Biochemist: The target is leucine-responsive regulatory protein: MTEIGLDRTDRKILAELQRDGRLSNQELAERVSLSPSPCLRRVRRLEEQGYIKRYAALVDAKKVGLGLLAYVTIRLNKHVGGSHAPMADFHSDVQLWPEVVECYAMSGDMDYLLRIQVEDLAHFSRFAMDTLMLHPAVVDMKSFFALQQIKETTELRV

The starting design is a 70-residue minibinder: SSEEENEIRIKAEIMEILNELAKALKSGDIKKLKELLERAKELKEEANPELAGTLQEIIDFIEGVIAALQ

Predicted starting complex, target first:
């Protein structure tokens, strides 16, 4: 029995759809050795059960003018007086920043890791200076930009 | 090419200036801010027009911070 309720055919379906989410049901069925009807039922169940979260296009960042990928580590001031919570404020604010495409609460010495996708270094510099450095909760930050993206995949080995 | 290598070097130095600026700003270290200002001005002289524009924005920011702290 699988720990998470996936059988071998379910895992093949997930693998194929992660590589090409535009496969027709007939194409998918052929690849996983099912007839179309049971294949469709399995895909629907995987969607309903949340194993498949959503379908989305992956966009080439450079072709759309977003040529700089940067990572920022952030430390917050955890002790802000009065009636507000700096971590909750930061969480709300980060949702509004289109420059930030991922944000993680981190173990270790820094509180957050941001993945930032922007046009260029000028765009990054303005965002860092005007938004991050001036944010009242932010007490430390360190930024790095990617020289080269050696590997990028959304595929999970199932 | 040596032009691409120099551009990457200048971009890396700009990122280092931004990292040190973040620290100096939060600690209120005016001496360090003045050092970063001079580094940005020197680096601007080496930079192509696009990077020089970025450095000018950084220069303007640092000057404003120093003025506010004095």
């Amino acid at each position: 029995m699988t720990e998470i309720g996936l059988d071998r055919t379910d895992r093949k379906i997930l693998a194929e759809l992660q590589r090409d989410g535009r496969l027709s049901n007939q194409e998918l069925a052929e690849r996983v050795s099912l007839s179309p009807s049971p294949c469709l039922r399995r895909v629907r169940r995987l969607e309903e059960q949340g194993y498949i979260k959503r379908y989305a296009a992956l966009v080439d960042a450079k072709k759309v003018g977003l040529g700089l990928l940067a990572y920022v580590t952030i430390r917050l001031n955890k002790h802000v007086g009065g009636s507000h919570a700096p971590m909750a404020d930061f969480h709300s604010d980060v949702q509004l920043w289109p420059e930030v495409v991922e944000c993680y609460a981190m173990s270790g010495d820094m509180d957050y890791l941001l993945r930032i996708q922007v046009e260029d270094l000028a765009h990054f510099s303005r965002f860092a200076m005007d938004t991050l450095m001036l944010h009242p909760a932010v007490v430390d930050m360190k930024s790095f930009f990617a020289l080269q993206q050696i590997k990028e995949t959304t595929e999970l080995r199932v | 090419s040596s032009e691409e290598e120099n551009e990457i070097r200048i971009k890396a130095e700009i990122m280092e200036i931004l990292n040190e600026l973040a620290k100096a700003l939060k600690s209120g270290d005016i001496k360090k801010l003045k050092e970063l200002l001079e580094r940005a001005k020197e680096l601007k002289e080496e930079a192509n027009p696009e990077l020089a524009g970025t450095l000018q924005e950084i220069i303007d920011f640092i000057e404003g911070v120093i003025a506010a702290l004095q």

Where do they meet?

Structural biologist: The binder's first helix lies across the target's helical residues L121, F124, M129 and M133 and the strand running through S143 and F145. Its third helix meets target A122, R126, M129 and L134. Every structure here, and every gain, loss or tie, is a computational estimate rather than a measurement.

Biochemist: Is L to Y at position 18 better, worse or the same for binding?

Structural biologist: Far worse, by prediction. L18, on the first helix, nestles against target F124, S125, M129 and M133. With tyrosine, no reliable pose emerges; its ring may be too bulky there.

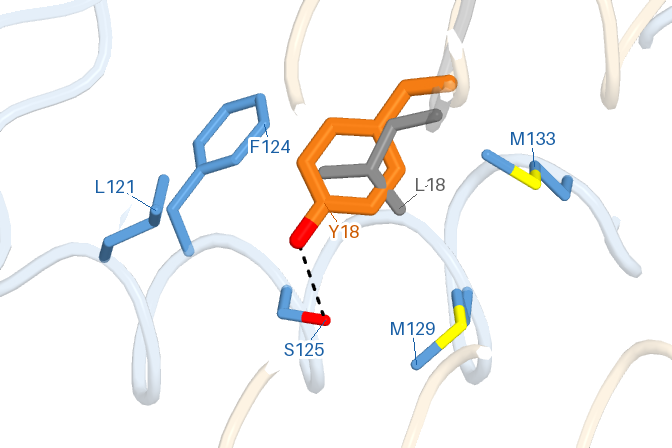
L to Y at position 18 by target F124, M129 and M133, with the old side chain gray, the new orange and target residues blue. Here and below, any dashes link polar atoms that lie close in one sampled model; the text follows the consensus of the predictions, so the two can differ.

Biochemist: Would A to K at position 12 make a stronger or weaker candidate?

Structural biologist: Stronger, the model suggests. This first-helix alanine only grazes target F145, whereas lysine rests against F145 and L147, probably using its long hydrocarbon stem. This becomes the working design.

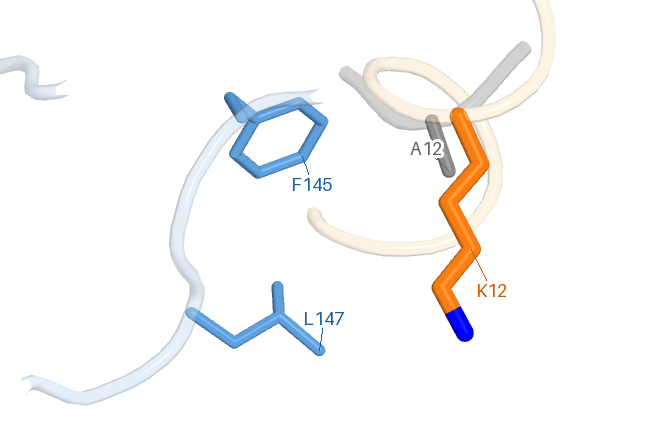
A to K at position 12, with target F145 and L147.

Biochemist: Is binding diminished by M to Q at position 15?

Structural biologist: Yes, greatly, in the prediction. M15, on the first helix, contacts target F124, S143, F144 and F145. Glutamine hydrogen-bonds to the S143 backbone but loses F124 and F144, and binder K11 loses F145. The bond apparently cannot replace that hydrophobic packing.

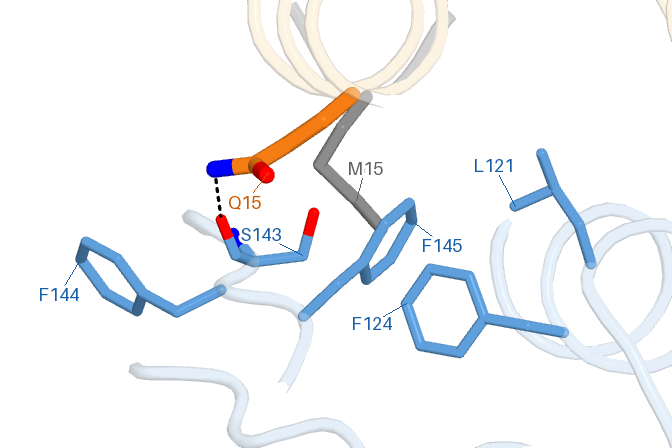
M to Q at position 15, with target F124, S143, F144 and F145.

Biochemist: Is I to V at position 14 worth synthesizing for tighter binding?

Structural biologist: No, it is expected to bind much worse. I14, on the first helix, leans on target L121, and valine gives no dependable pose. Losing one carbon may loosen that contact or the binder's own core.

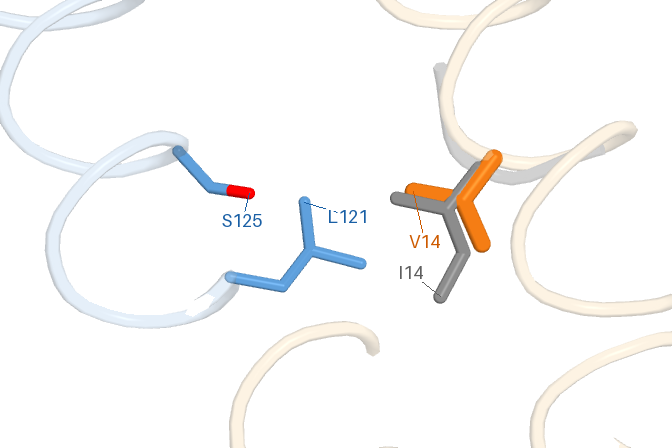
I to V at position 14, overlaid on the earlier pose, with target L121 and S125.

Biochemist: Is K to N at position 26 going to bind worse?

Structural biologist: Yes, far worse, as modelled. Late in the first helix, K26 hydrogen-bonds to the backbone of target M133, H135 and V138. Asparagine yields no convincing complex, plausibly because it is too short to reach that loop.

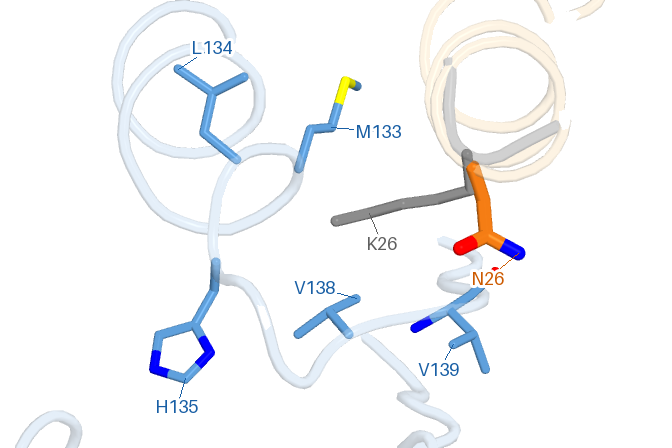
K to N at position 26, overlaid on the earlier pose, with target M133, H135 and V138.

Biochemist: Does E to Q at position 50 hurt binding?

Structural biologist: Yes, badly, according to the prediction. E50, on the third helix, sits near target D120, so removing its charge might have eased a repulsion. Yet the pose becomes uncertain, and the contacts don't explain why.

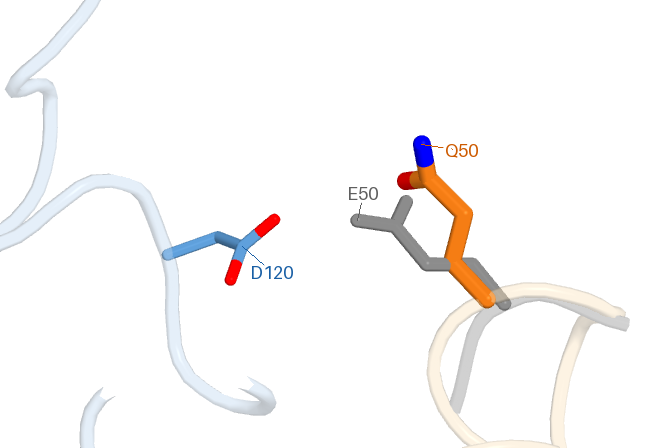
E to Q at position 50, overlaid on the earlier pose, with target D120.

Biochemist: How does L to W at position 18 compare with the working design?

Structural biologist: Its predicted binding is far worse. Tryptophan reaches target L121 and F145 but gives up M129, while binder L21 loses M129 and A22 loses M133. The large ring seems to pry its neighbors away.

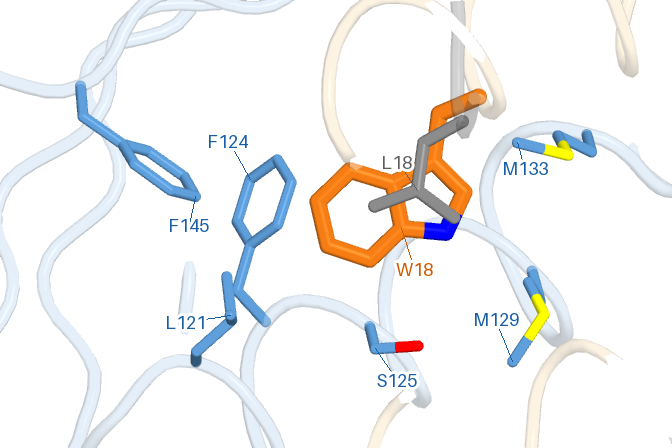
L to W at position 18, with target L121, M129, M133 and F145.

Biochemist: Stronger or weaker with F to L at position 61?

Structural biologist: Much weaker, the calculation says. From the third helix, F61 spans target M129 and L134. Leucine keeps only M129, so the ring's broader surface probably matters.

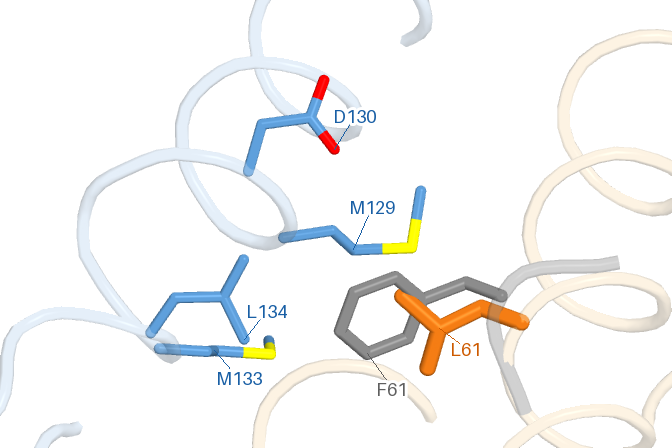
F to L at position 61, with target M129 and L134.

Biochemist: Does I to T at position 58 diminish binding?

Structural biologist: No, predicted binding is about the same. Threonine touches target M129 just as isoleucine does, suggesting this third-helix site tolerates a smaller, more polar branched residue. The working design keeps isoleucine.

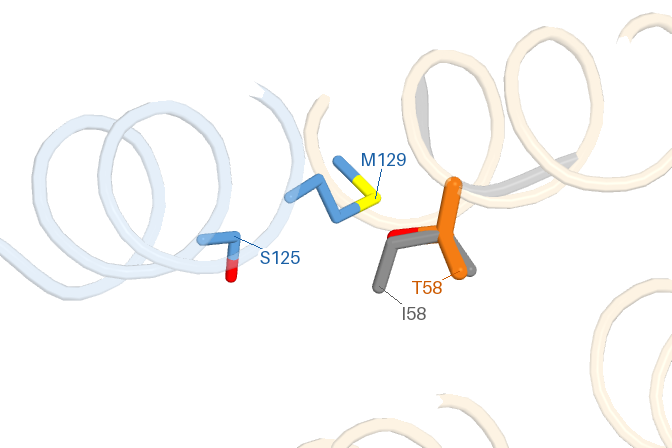
I to T at position 58, with target S125 and M129.

Biochemist: Would L to V at position 18 be worth making?

Structural biologist: Probably not; modelled binding looks unchanged. Valine only brushes target F124, S125, A128 and M133. Binder F61 loses target L134, while binder N19 gains packing against S143, perhaps compensating. Leucine stays.

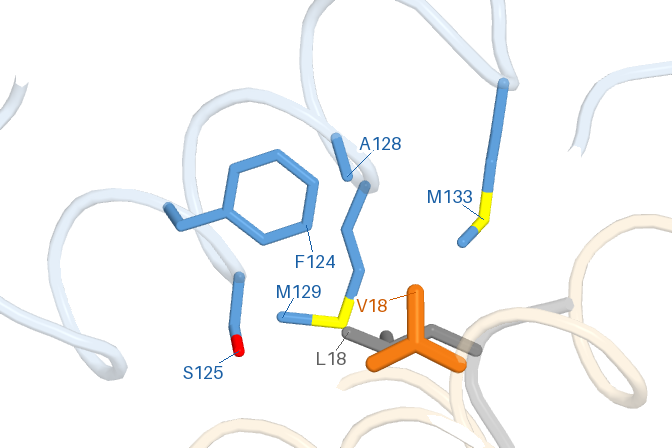
L to V at position 18, with target F124, S125, A128 and M133.

Biochemist: Will L to A at position 18 bind worse?

Structural biologist: Yes, much worse, by prediction. Alanine retains just a glancing contact with target M133, and binder L21 loses M129. Taken together, the variants suggest this site needs a medium-sized aliphatic side chain.

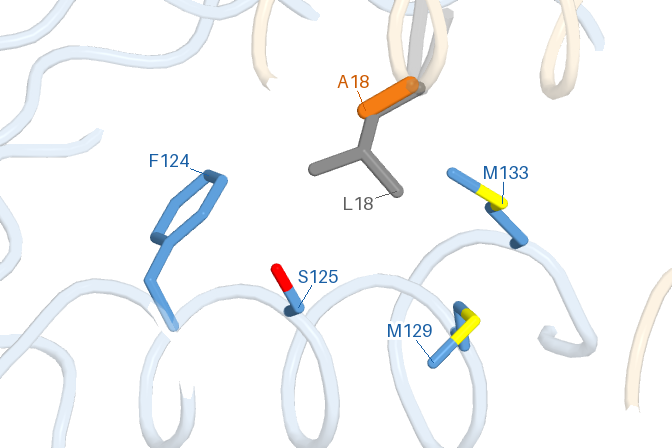
L to A at position 18, with target F124, S125, M129 and M133.

Biochemist: Does M to Y at position 15 hurt?

Structural biologist: Yes, the computed loss is large. Tyrosine keeps target F124, S143 and F145 and trades F144 for L121, which hardly explains so big a drop. Flexible, nonpolar methionine may simply fit better than a rigid ring or an amide.

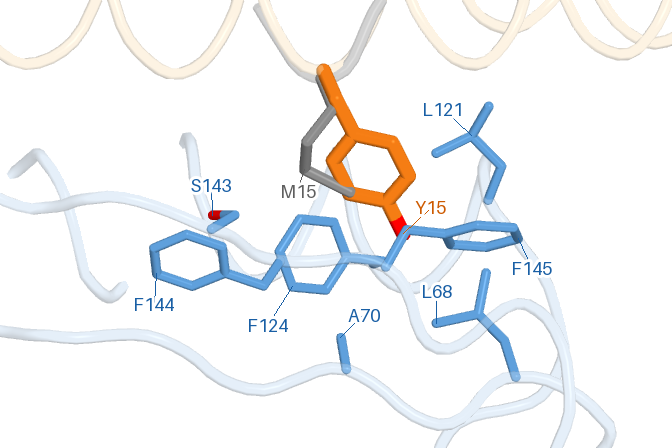
M to Y at position 15, with target L121, F124, F144 and F145.

Biochemist: Is A to W at position 22 better, worse or the same?

Structural biologist: Worse, as predicted. This first-helix alanine sits against target M133 and M141. Tryptophan adds V138, V139 and D140, but binder K26 loses its packing on V138 and F61 loses L134. The added bulk appears to displace useful contacts.

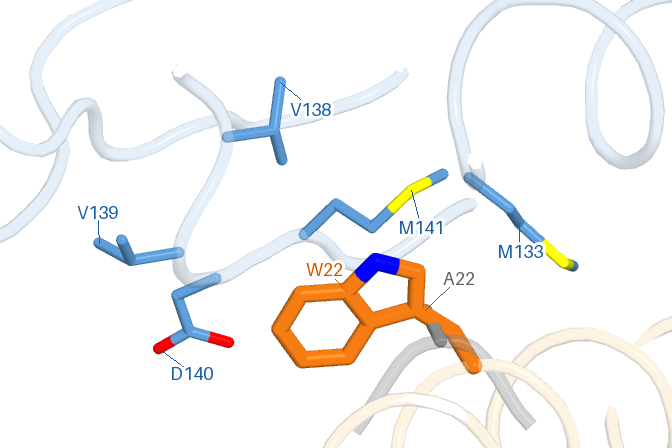
A to W at position 22, with target M133 and V138 through M141.

Biochemist: Would N to D at position 19 be stronger or weaker?

Structural biologist: Stronger, it seems from the model. On the first helix, N19 touches target K142 and hydrogen-bonds to the S143 backbone. Aspartate keeps both and adds a bond to the serine's side chain; its charge may also suit K142.

Elsewhere, binder I8 gains target L147, M15 gains L121 and F61 trades L134 for M133, while L18 loses M133 and L21 loses M129. The mutation joins K12 in the working design.

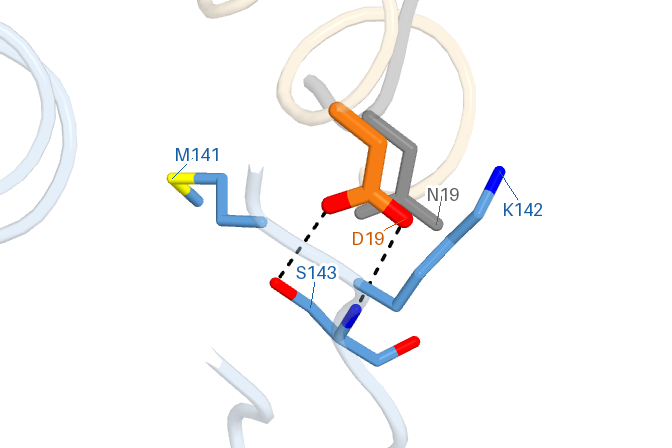
N to D at position 19, with target M141, K142 and S143.

Biochemist: Is binding diminished by K to F at position 11?

Structural biologist: Yes, it is predicted to fall. Both side chains reach from the first helix to target L121 and F145, and the variant even gains contacts elsewhere, so the contacts leave this loss unexplained.

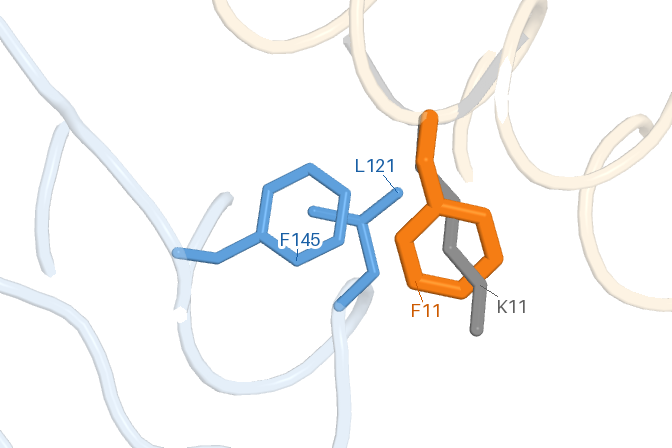
K to F at position 11, with target L121 and F145.

Biochemist: Is K to A at position 23 worth synthesizing?

Structural biologist: No, expected binding is far worse. K23, on the first helix, only skims target V139 and D140, and alanine makes no lasting contact. Despite gains at binder L18 and T54, I8 loses target L147, K12 loses F145 and M15 loses F144. Perhaps the lysine's attraction to D140 helps position the helix.

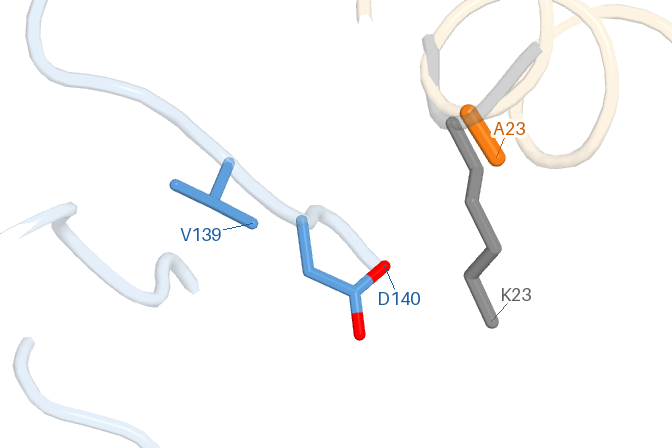
K to A at position 23, with target V139 and D140.

Biochemist: Is L to K at position 25 going to bind worse?

Structural biologist: No, better, the prediction says. Late in the first helix, L25 rests on target M133; lysine instead hydrogen-bonds to its backbone. Binder K26 exchanges its backbone bonds to M133 and H135 for one to P136, and L18 regains M133. Free carbonyls at the end of the target helix probably welcome these positive groups. The mutation is kept.

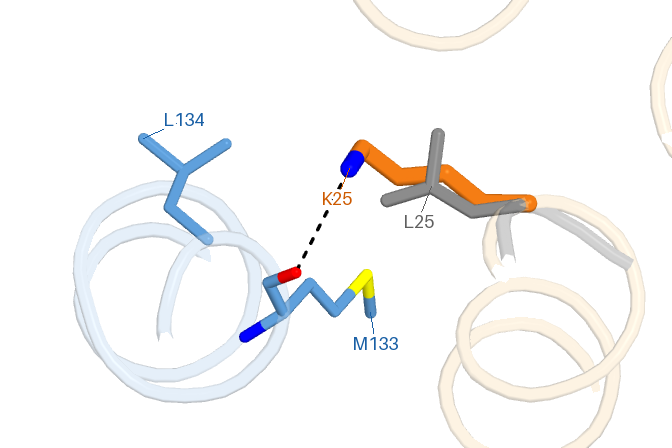
L to K at position 25, with target M133 and L134.

Biochemist: Which design is best overall?

Structural biologist: The one combining A to K at position 12, N to D at position 19 and L to K at position 25. It is predicted to bind far better than the start, with a confidently modelled interface: SSEEENEIRIKKEIMEILDELAKAKKSGDIKKLKELLERAKELKEEANPELAGTLQEIIDFIEGVIAALQ

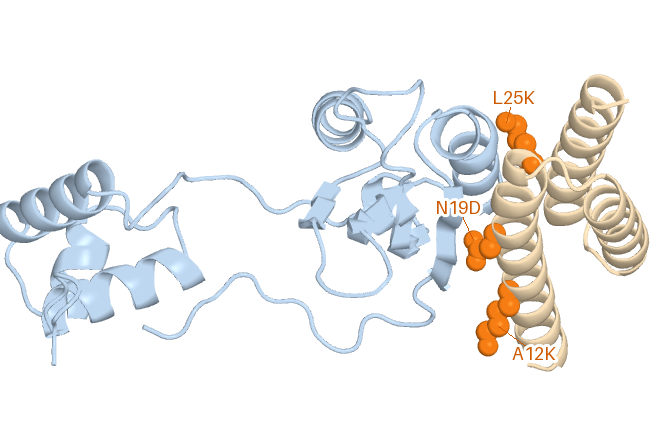
The final complex, with the target pale blue, the binder pale orange and the mutated side chains as orange spheres.

Biochemist: So what does this target want from a binder?

Structural biologist: The predictions favor a closely fitted hydrophobic center: binder I14 against target L121, M15 among F124 and F145, leucine or valine at 18, a small residue at 22, and F61 over M129 and M133. Around it, they favor aspartate at 19 bonding to target S143, lysines at 11 and 12 along F145, lysine at 23 near D140, and lysines at 25 and 26 reaching the backbone at M133 and P136. Binder E57 forms a salt bridge with target R126, though no design tests it.

They disfavor aromatic rings at 11, 15, 18 and 22, glutamine at 15 or 50, alanine at 18, and shorter side chains at 14, 23, 26 and 61.